The target is a short chain dehydrogenase from Gammaproteobacteria.

Target sequence: MPANGRIIVIGSVNGDRVPFPGGSAYAMTKSALLGMVRGLARDFGSRGITVNLVQPGPTNTDMNPADGPMSGLMHGVMAIGRHATADEVAGLVSYLASPDAAIVTGAVHTIDGGFAA

Starting nanobody, numbered sequentially along the chain: QVQLVESGGGLVQPGGSLRLSCAASGFTVSDYAMAWFRQAPGKEREGVSWLAAEDGITTYVDSVKDRFTISRHNANNTVYLQMNMLKPEDTAIYYCAAISGNVIVTPDDLYDYWGQGTQVTVSS

Co-folded model of the target and the binder:
Amino acid sequence: MPANGRIIVIGSVNGDRVPFPGGSAYAMTKSALLGMVRGLARDFGSRGITVNLVQPGPTNTDMNPADGPMSGLMHGVMAIGRHATADEVAGLVSYLASPDAAIVTGAVHTIDGGFAA
Amino acid sequence: QVQLVESGGGLVQPGGSLRLSCAASGFTVSDYAMAWFRQAPGKEREGVSWLAAEDGITTYVDSVKDRFTISRHNANNTVYLQMNMLKPEDTAIYYCAAISGNVIVTPDDLYDYWGQGTQVTVSS
Repeated sequence: MPANGRIIVIGSVNGDRVPFPGGSAYAMTKSALLGMVRGLARDFGSRGITVNLVQPGPTNTDMNPADGPMSGLMHGVMAIGRHATADEVAGLVSYLASPDAAIVTGAVHTIDGGFAA
Repeated sequence: QVQLVESGGGLVQPGGSLRLSCAASGFTVSDYAMAWFRQAPGKEREGVSWLAAEDGITTYVDSVKDRFTISRHNANNTVYLQMNMLKPEDTAIYYCAAISGNVIVTPDDLYDYWGQGTQVTVSS
């Protein structure tokens, strides 16, 4: 489908799990995206537009480098104890934007190495 | 006042490269989801590449994947589209677009801000 048939929202696994102190405001903002995505999926379904939330865990980006000060603690709570690459997260976004995802809507897609498990 | 100004378009031979720039003013590009769209003559405008706010996750339409790269340069508040291995079907006006919030991909009628466009022509 053309990109006009897709709304893809980027959130955070911290909308589901907050394993360290100090994250309550961030978690609130990220958890709110679940309700928004479900509502928008209902609103846009008749136009053939899918609406999905991608929830990354620790991802190696300029904002959250894999060698940052919290890396050991983050990796300790993950089932796969490393940051995702940006390309790994981009692959999920690419799938959700593809024609093969035409029935995937209103859903949360966690890509977090088991951070929230 | 928000402005997006595209530049870097031009005429290029098939297989060639161009780098498009989208200079933003009135907001910080890392706070916005940024995208490139294109419109060929007689066709509907289509999304090409997308860059999320903050963490900078990117995605691409299949036809440009592995040939185009979107990037962000926070120091000069500019988003780029590096276009390699250009084909005649890439000929279009290219537009930069911005939307605030957590969206990475959205229909074109939901973007808050648009540039005026820059022409890319790929011709032998």

All structures and binding outcomes here are computer predictions, not measurements.

## Round 1: Thr106Gln/Pro107Thr

Predicted affinity for the Thr106Gln/Pro107Thr variant goes up, and it becomes the parent. In the binder's CDR3, Thr106 only grazes the target, whereas Gln106 packs against target strand residue Arg6 and forms a backbone hydrogen bond with it. Pro107 rests on target Asn4, Ile7 and Ile49; Thr107 rests on Gly5 and Ile49. Removing proline's rigid ring may help the loop settle along the strand, though the two changes cannot be separated here.

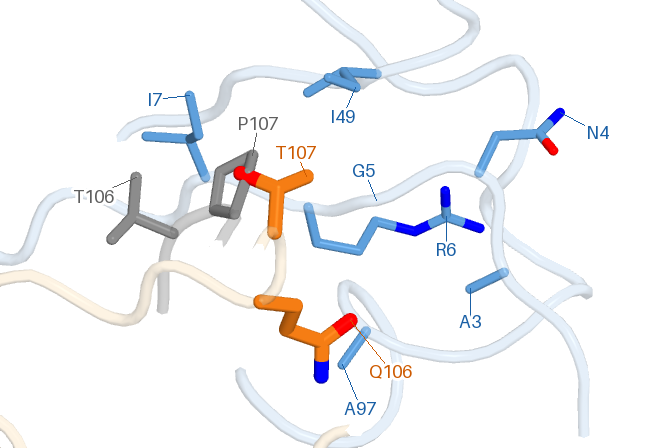
Thr106Gln/Pro107Thr near target Gly5, Arg6 and Ile49, with old side chains gray, new ones orange and target residues blue. Only one of the repeated predictions is pictured each time, with dashes for its possible hydrogen bonds; the description keeps to bonds found in a majority of the models.

## Round 2: Asp55Gly

Asp55Gly gives predicted binding equivalent to the parent's and is not kept. Asp55, in CDR2, only brushes target Ile10, Thr61 and Met63, and glycine is similarly peripheral beside Thr61 and Ala86. The side chain appears to contribute little.

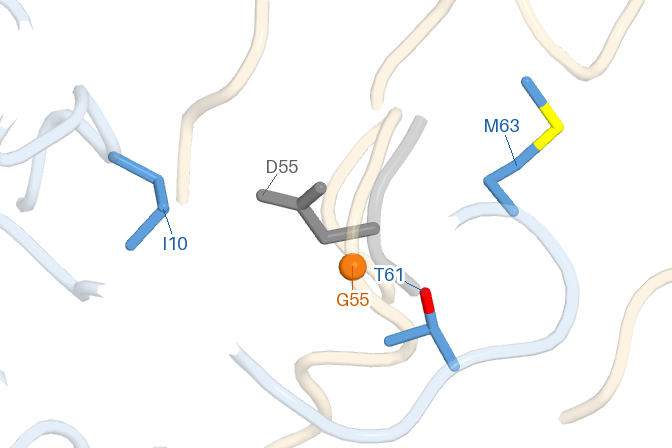
Asp55Gly beside target Ile10, Thr61 and Met63.

## Round 3: Ile104Thr/Leu110Asn

By the model's reckoning, Ile104Thr/Leu110Asn is a far weaker binder than the parent, and it is dropped. In the parent's CDR3, Ile104 hydrogen-bonds backbone to backbone with target Ile8, and Leu110 lies against target Ile7 and Phe44. The variant cannot be placed reliably on the target, so its contacts are unknown. Smaller, polar side chains plausibly suit this hydrophobic surface poorly, but either change could be responsible.

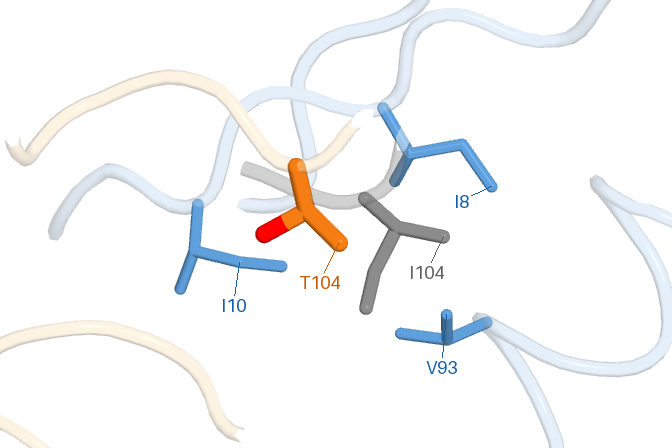
Ile104Thr with target Ile8, Ile10 and Val93.

## Round 4: Thr58Phe/Thr59Asn

The predicted effect of Thr58Phe/Thr59Asn on binding is favorable, making this the new parent. Here CDR2 faces a target helix. Thr58 scarcely reaches target Ala90, while Phe58 covers both Ala86 and Ala90. Asn59 keeps Thr59's packing on target Val93 but loses its hydrogen bond to Ser94, and binder Ile57 and Thr107 also give up some packing. Small alanines leave room for a ring, but the gain cannot be assigned to either change alone.

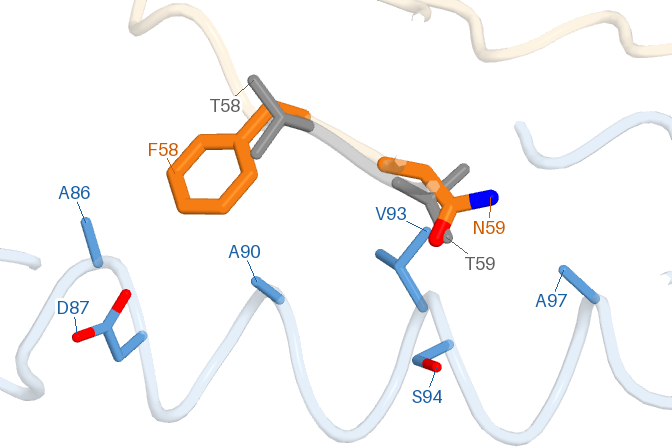
Thr58Phe/Thr59Asn along target Ala86, Ala90, Val93 and Ser94.

## Round 5: Glu54Gln/Asp109Tyr

Predicted affinity for Glu54Gln/Asp109Tyr stays about the same, so the parent stands. Two salt bridges disappear, from Glu54 in CDR2 to target Lys30 and from Asp109 in CDR3 to target Arg47, and both replacements make only glancing contact. The bridges may be worth little, as is common where water competes for charges. Alternatively, new contacts from binder Ile104 to target Val93 and from binder Thr107 to the target Arg6 backbone may compensate.

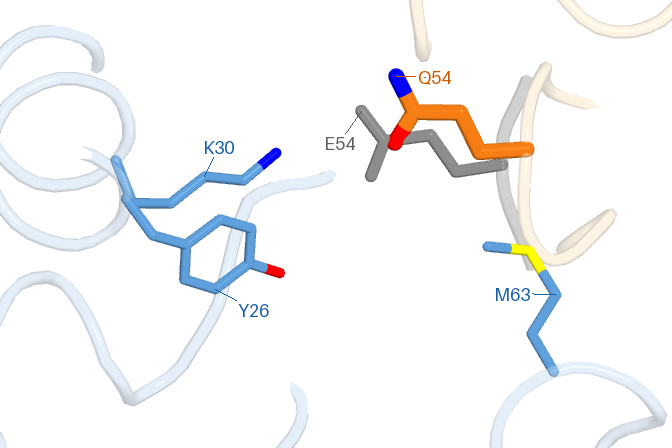
Glu54Gln near target Tyr26, Lys30 and Met63.

## Round 6: Gln106Thr

Gln106Thr produces tighter predicted binding than the parent and is carried forward. The restored threonine keeps glutamine's packing and backbone pairing with target Arg6 and adds another hydrogen bond to that residue's backbone. Binder Thr107 also regains its packing on target Gly5 and Ile49. A short polar side chain seems well placed to reach the strand's backbone. The starting design has Thr106 without these bonds, suggesting that they depend on its surroundings, perhaps the absence of Pro107.

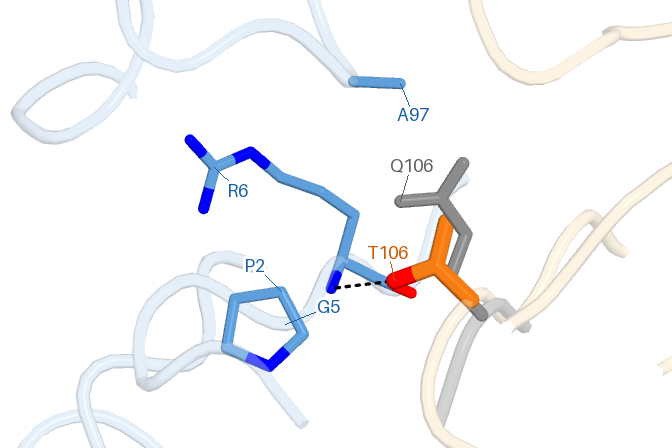
Gln106Thr beside target Gly5 and Arg6.

## Round 7: Asn102His/Val105Pro

The model rates Asn102His/Val105Pro a much weaker binder than the parent, and it is discarded. In CDR3, His102 retains Asn102's backbone hydrogen bond with target Ile10 but packs on Leu33 instead of Ile10. Pro105 largely loses Val105's contact with target Ile7, and binder Val103 comes off target Val9. Proline fits poorly within paired strands and may distort this stretch, although histidine could share the blame.

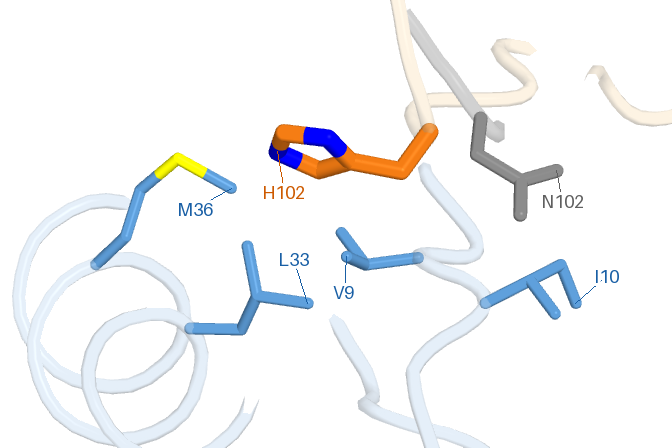
Asn102His among target Val9, Ile10, Leu33 and Met36.

## Round 8: Thr107Lys/Asp109Ser

The modelled effect of Thr107Lys/Asp109Ser on binding is neutral, and neither change is kept. Lys107 gives up threonine's packing on target Gly5 and Ile49, and Ser109 cannot form the salt bridge with target Arg47. Binder Ile104 gains contact with target Val93. Both altered positions appear tolerant.

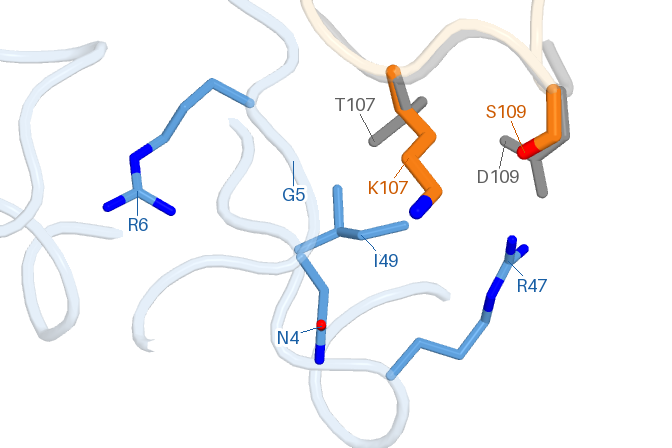
Thr107Lys/Asp109Ser near target Gly5, Arg47 and Ile49.

## Round 9: Thr106Asp/Thr107Phe

Predicted affinity for Thr106Asp/Thr107Phe is essentially unchanged, leaving the parent in place. Asp106 preserves threonine's hydrogen bonds with target Arg6, consistent with a short polar residue suiting this position. Phe107 adds target Ile7 to the existing contacts with Gly5 and Ile49. Binder Asp55 and Lys65 gain hydrogen bonds to target Thr61 and Ser94, respectively. The contacts do not explain why these additions bring no benefit.

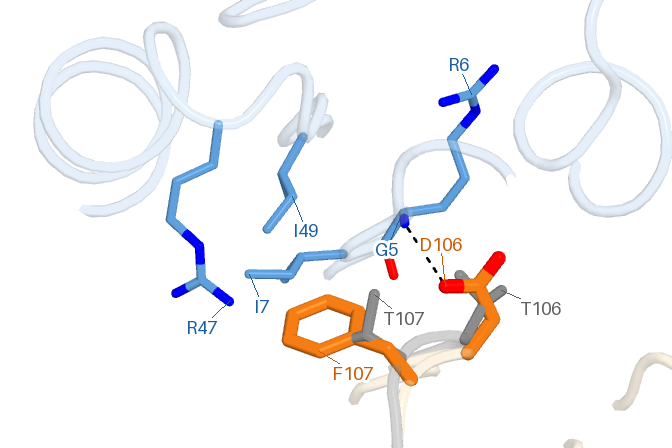
Thr106Asp/Thr107Phe against target Gly5, Arg6, Ile7 and Ile49.

## Round 10: Phe58Leu

Phe58Leu yields computed binding on a par with the parent's and is set aside. Phe58 spans target Ala86, Asp87 and Ala90, whereas leucine only skims Ala90. Elsewhere, binder Asp55 gains a hydrogen bond to target Thr61 and binder Ile57 leaves target Ile10. This single change suggests that the ring's packing is dispensable, and cautions against crediting it with the round 4 gain.

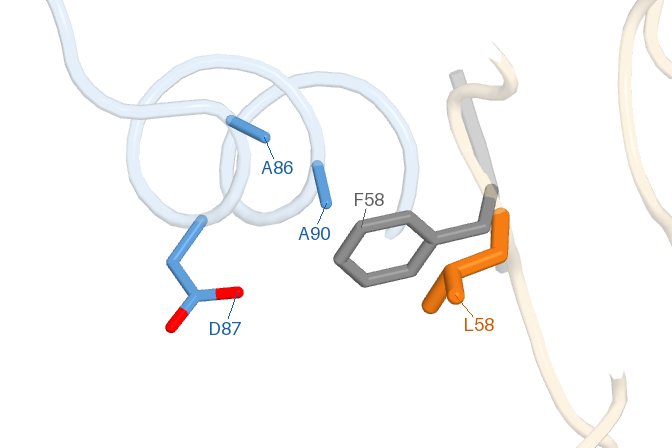
Phe58Leu over target Ala86, Asp87 and Ala90.

## Round 11: Phe58Ile/Asp109Met

By the model's reckoning, Phe58Ile/Asp109Met binds about as well as the parent, which is retained. Ile58 also loses most of the ring's contact with the helix, while binder Ile57 gains packing on target Ala90 and Val93, perhaps compensating. Met109 replaces the salt bridge with packing against target Arg47, whose long side chain offers nonpolar surface as well as charge.

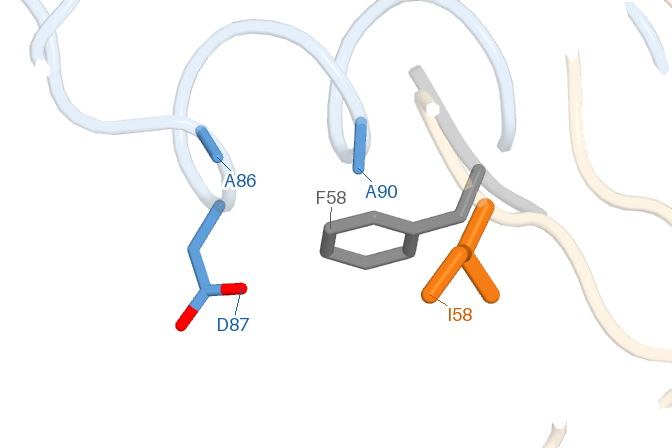
Phe58Ile over target Ala86, Asp87 and Ala90.

## Round 12: Val103Leu/Val105Gly

The predicted effect of Val103Leu/Val105Gly on binding is detrimental, so the pair is dropped. The parent's CDR3 valines sit on the target strand, Val103 on Val9 and Val105 on Ile7, and both replacements make only faint contact. Binder Leu110 also loses target Phe44, and binder Thr107 shifts from target Gly5 and Ile49 to Pro2. Valine's branching near the backbone favors an extended strand, so losing it at either position may loosen the pairing.

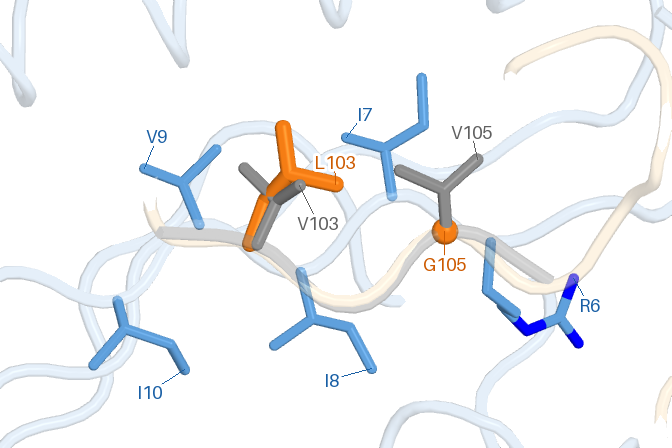
Val103Leu/Val105Gly along the target strand from Arg6 to Ile10.

## Round 13: Phe58Trp/Asp109Val

Predicted affinity for Phe58Trp/Asp109Val holds roughly level, and the parent stays. Trp58 covers the same target residues as phenylalanine, Ala86, Asp87 and Ala90, so the larger ring finds no new partner. Val109 forfeits the salt bridge and hardly meets target Arg47, further evidence that this charge is optional.

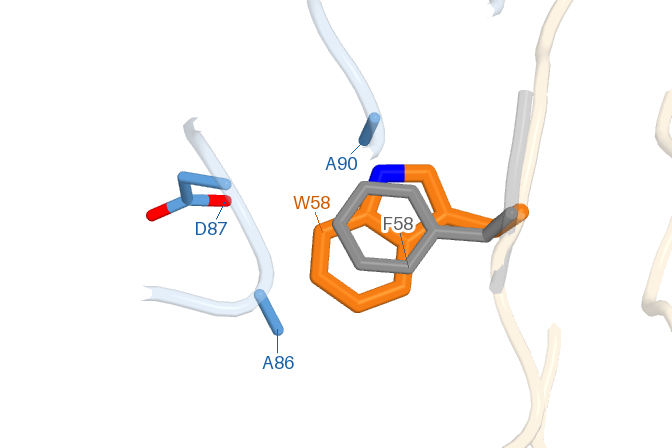
Phe58Trp against target Ala86, Asp87 and Ala90.

## Round 14: Val103Ile/Leu110Met

Val103Ile/Leu110Met produces predicted binding comparable to the parent's and is not adopted. Ile103 still packs on target Val9, and Met110 still covers target Ile7 and Phe44, though binder Thr107 loses target Ile49. These changes probably pass because they preserve strand-favoring branching at 103 and hydrophobic bulk at 110.

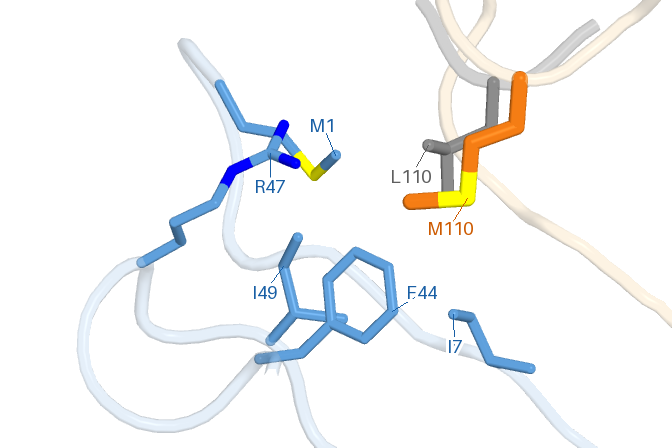
Leu110Met beside target Ile7 and Phe44.

## Round 15: Ile57Glu/Asn102Ser

The model makes Ile57Glu/Asn102Ser a far weaker binder than the parent, and it is rejected. Ile57, in CDR2, packs on target Ile10 and Val89, whereas Glu57 holds no stable contact. Ser102 keeps the backbone hydrogen bond with target Ile10 but loses asparagine's packing there. The binder shifts, and its Glu54, Asp55 and Asn59 lose their contacts with target Lys30, Thr61 and Val93, respectively. A charge facing hydrophobic residues is a plausible cause, though serine's share is unresolved.

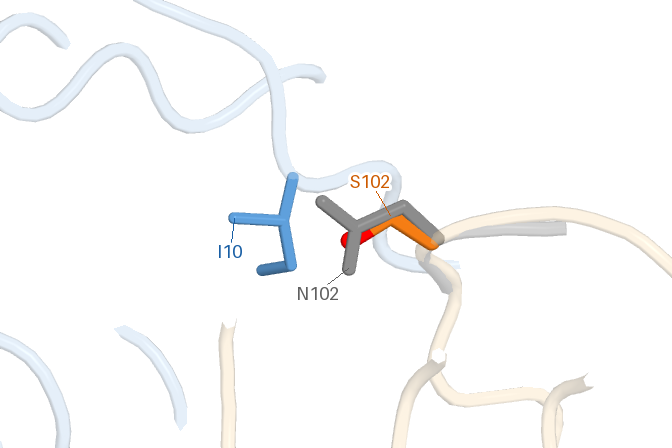
Asn102Ser beside target Ile10.

## What the predictions favor

The best design is the round 6 parent, which differs from the start by Thr58Phe/Thr59Asn/Pro107Thr. It is predicted to bind far more strongly than the starting nanobody, with a confidently modelled interface.

Final sequence: QVQLVESGGGLVQPGGSLRLSCAASGFTVSDYAMAWFRQAPGKEREGVSWLAAEDGIFNYVDSVKDRFTISRHNANNTVYLQMNMLKPEDTAIYYCAAISGNVIVTTDDLYDYWGQGTQVTVSS

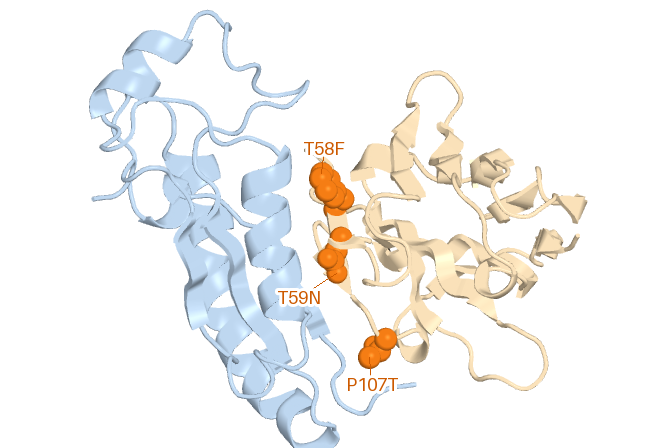
The final complex, with the target pale blue, the binder pale orange and side chains that differ from the start as orange spheres.

The predictions favor a CDR3 that pairs with the target's strand, through backbone hydrogen bonds from binder 102, 104 and 106 to target Ile10, Ile8 and Arg6. The preferred side chains along it are asparagine at 102, valine or isoleucine at 103, isoleucine at 104, valine at 105, and threonine or perhaps aspartate at 106. Hydrophobic residues flank this pairing: leucine or methionine at binder 110 against target Ile7 and Phe44, and isoleucine at binder 57 against target Ile10 and Val89.

Against the target helix, the models favor binder Asn59 together with a hydrophobic residue at 58, which need not be aromatic. Binder 55 can do without a side chain, 107 accepts threonine, lysine or phenylalanine, and the salt bridges from 54 and 109 appear optional.

The predictions argue against polar or charged residues at binder 57, 104 and 110, proline or glycine at 105, leucine at 103, and histidine or serine at 102. Each warning comes from a paired change, so the individual costs remain uncertain.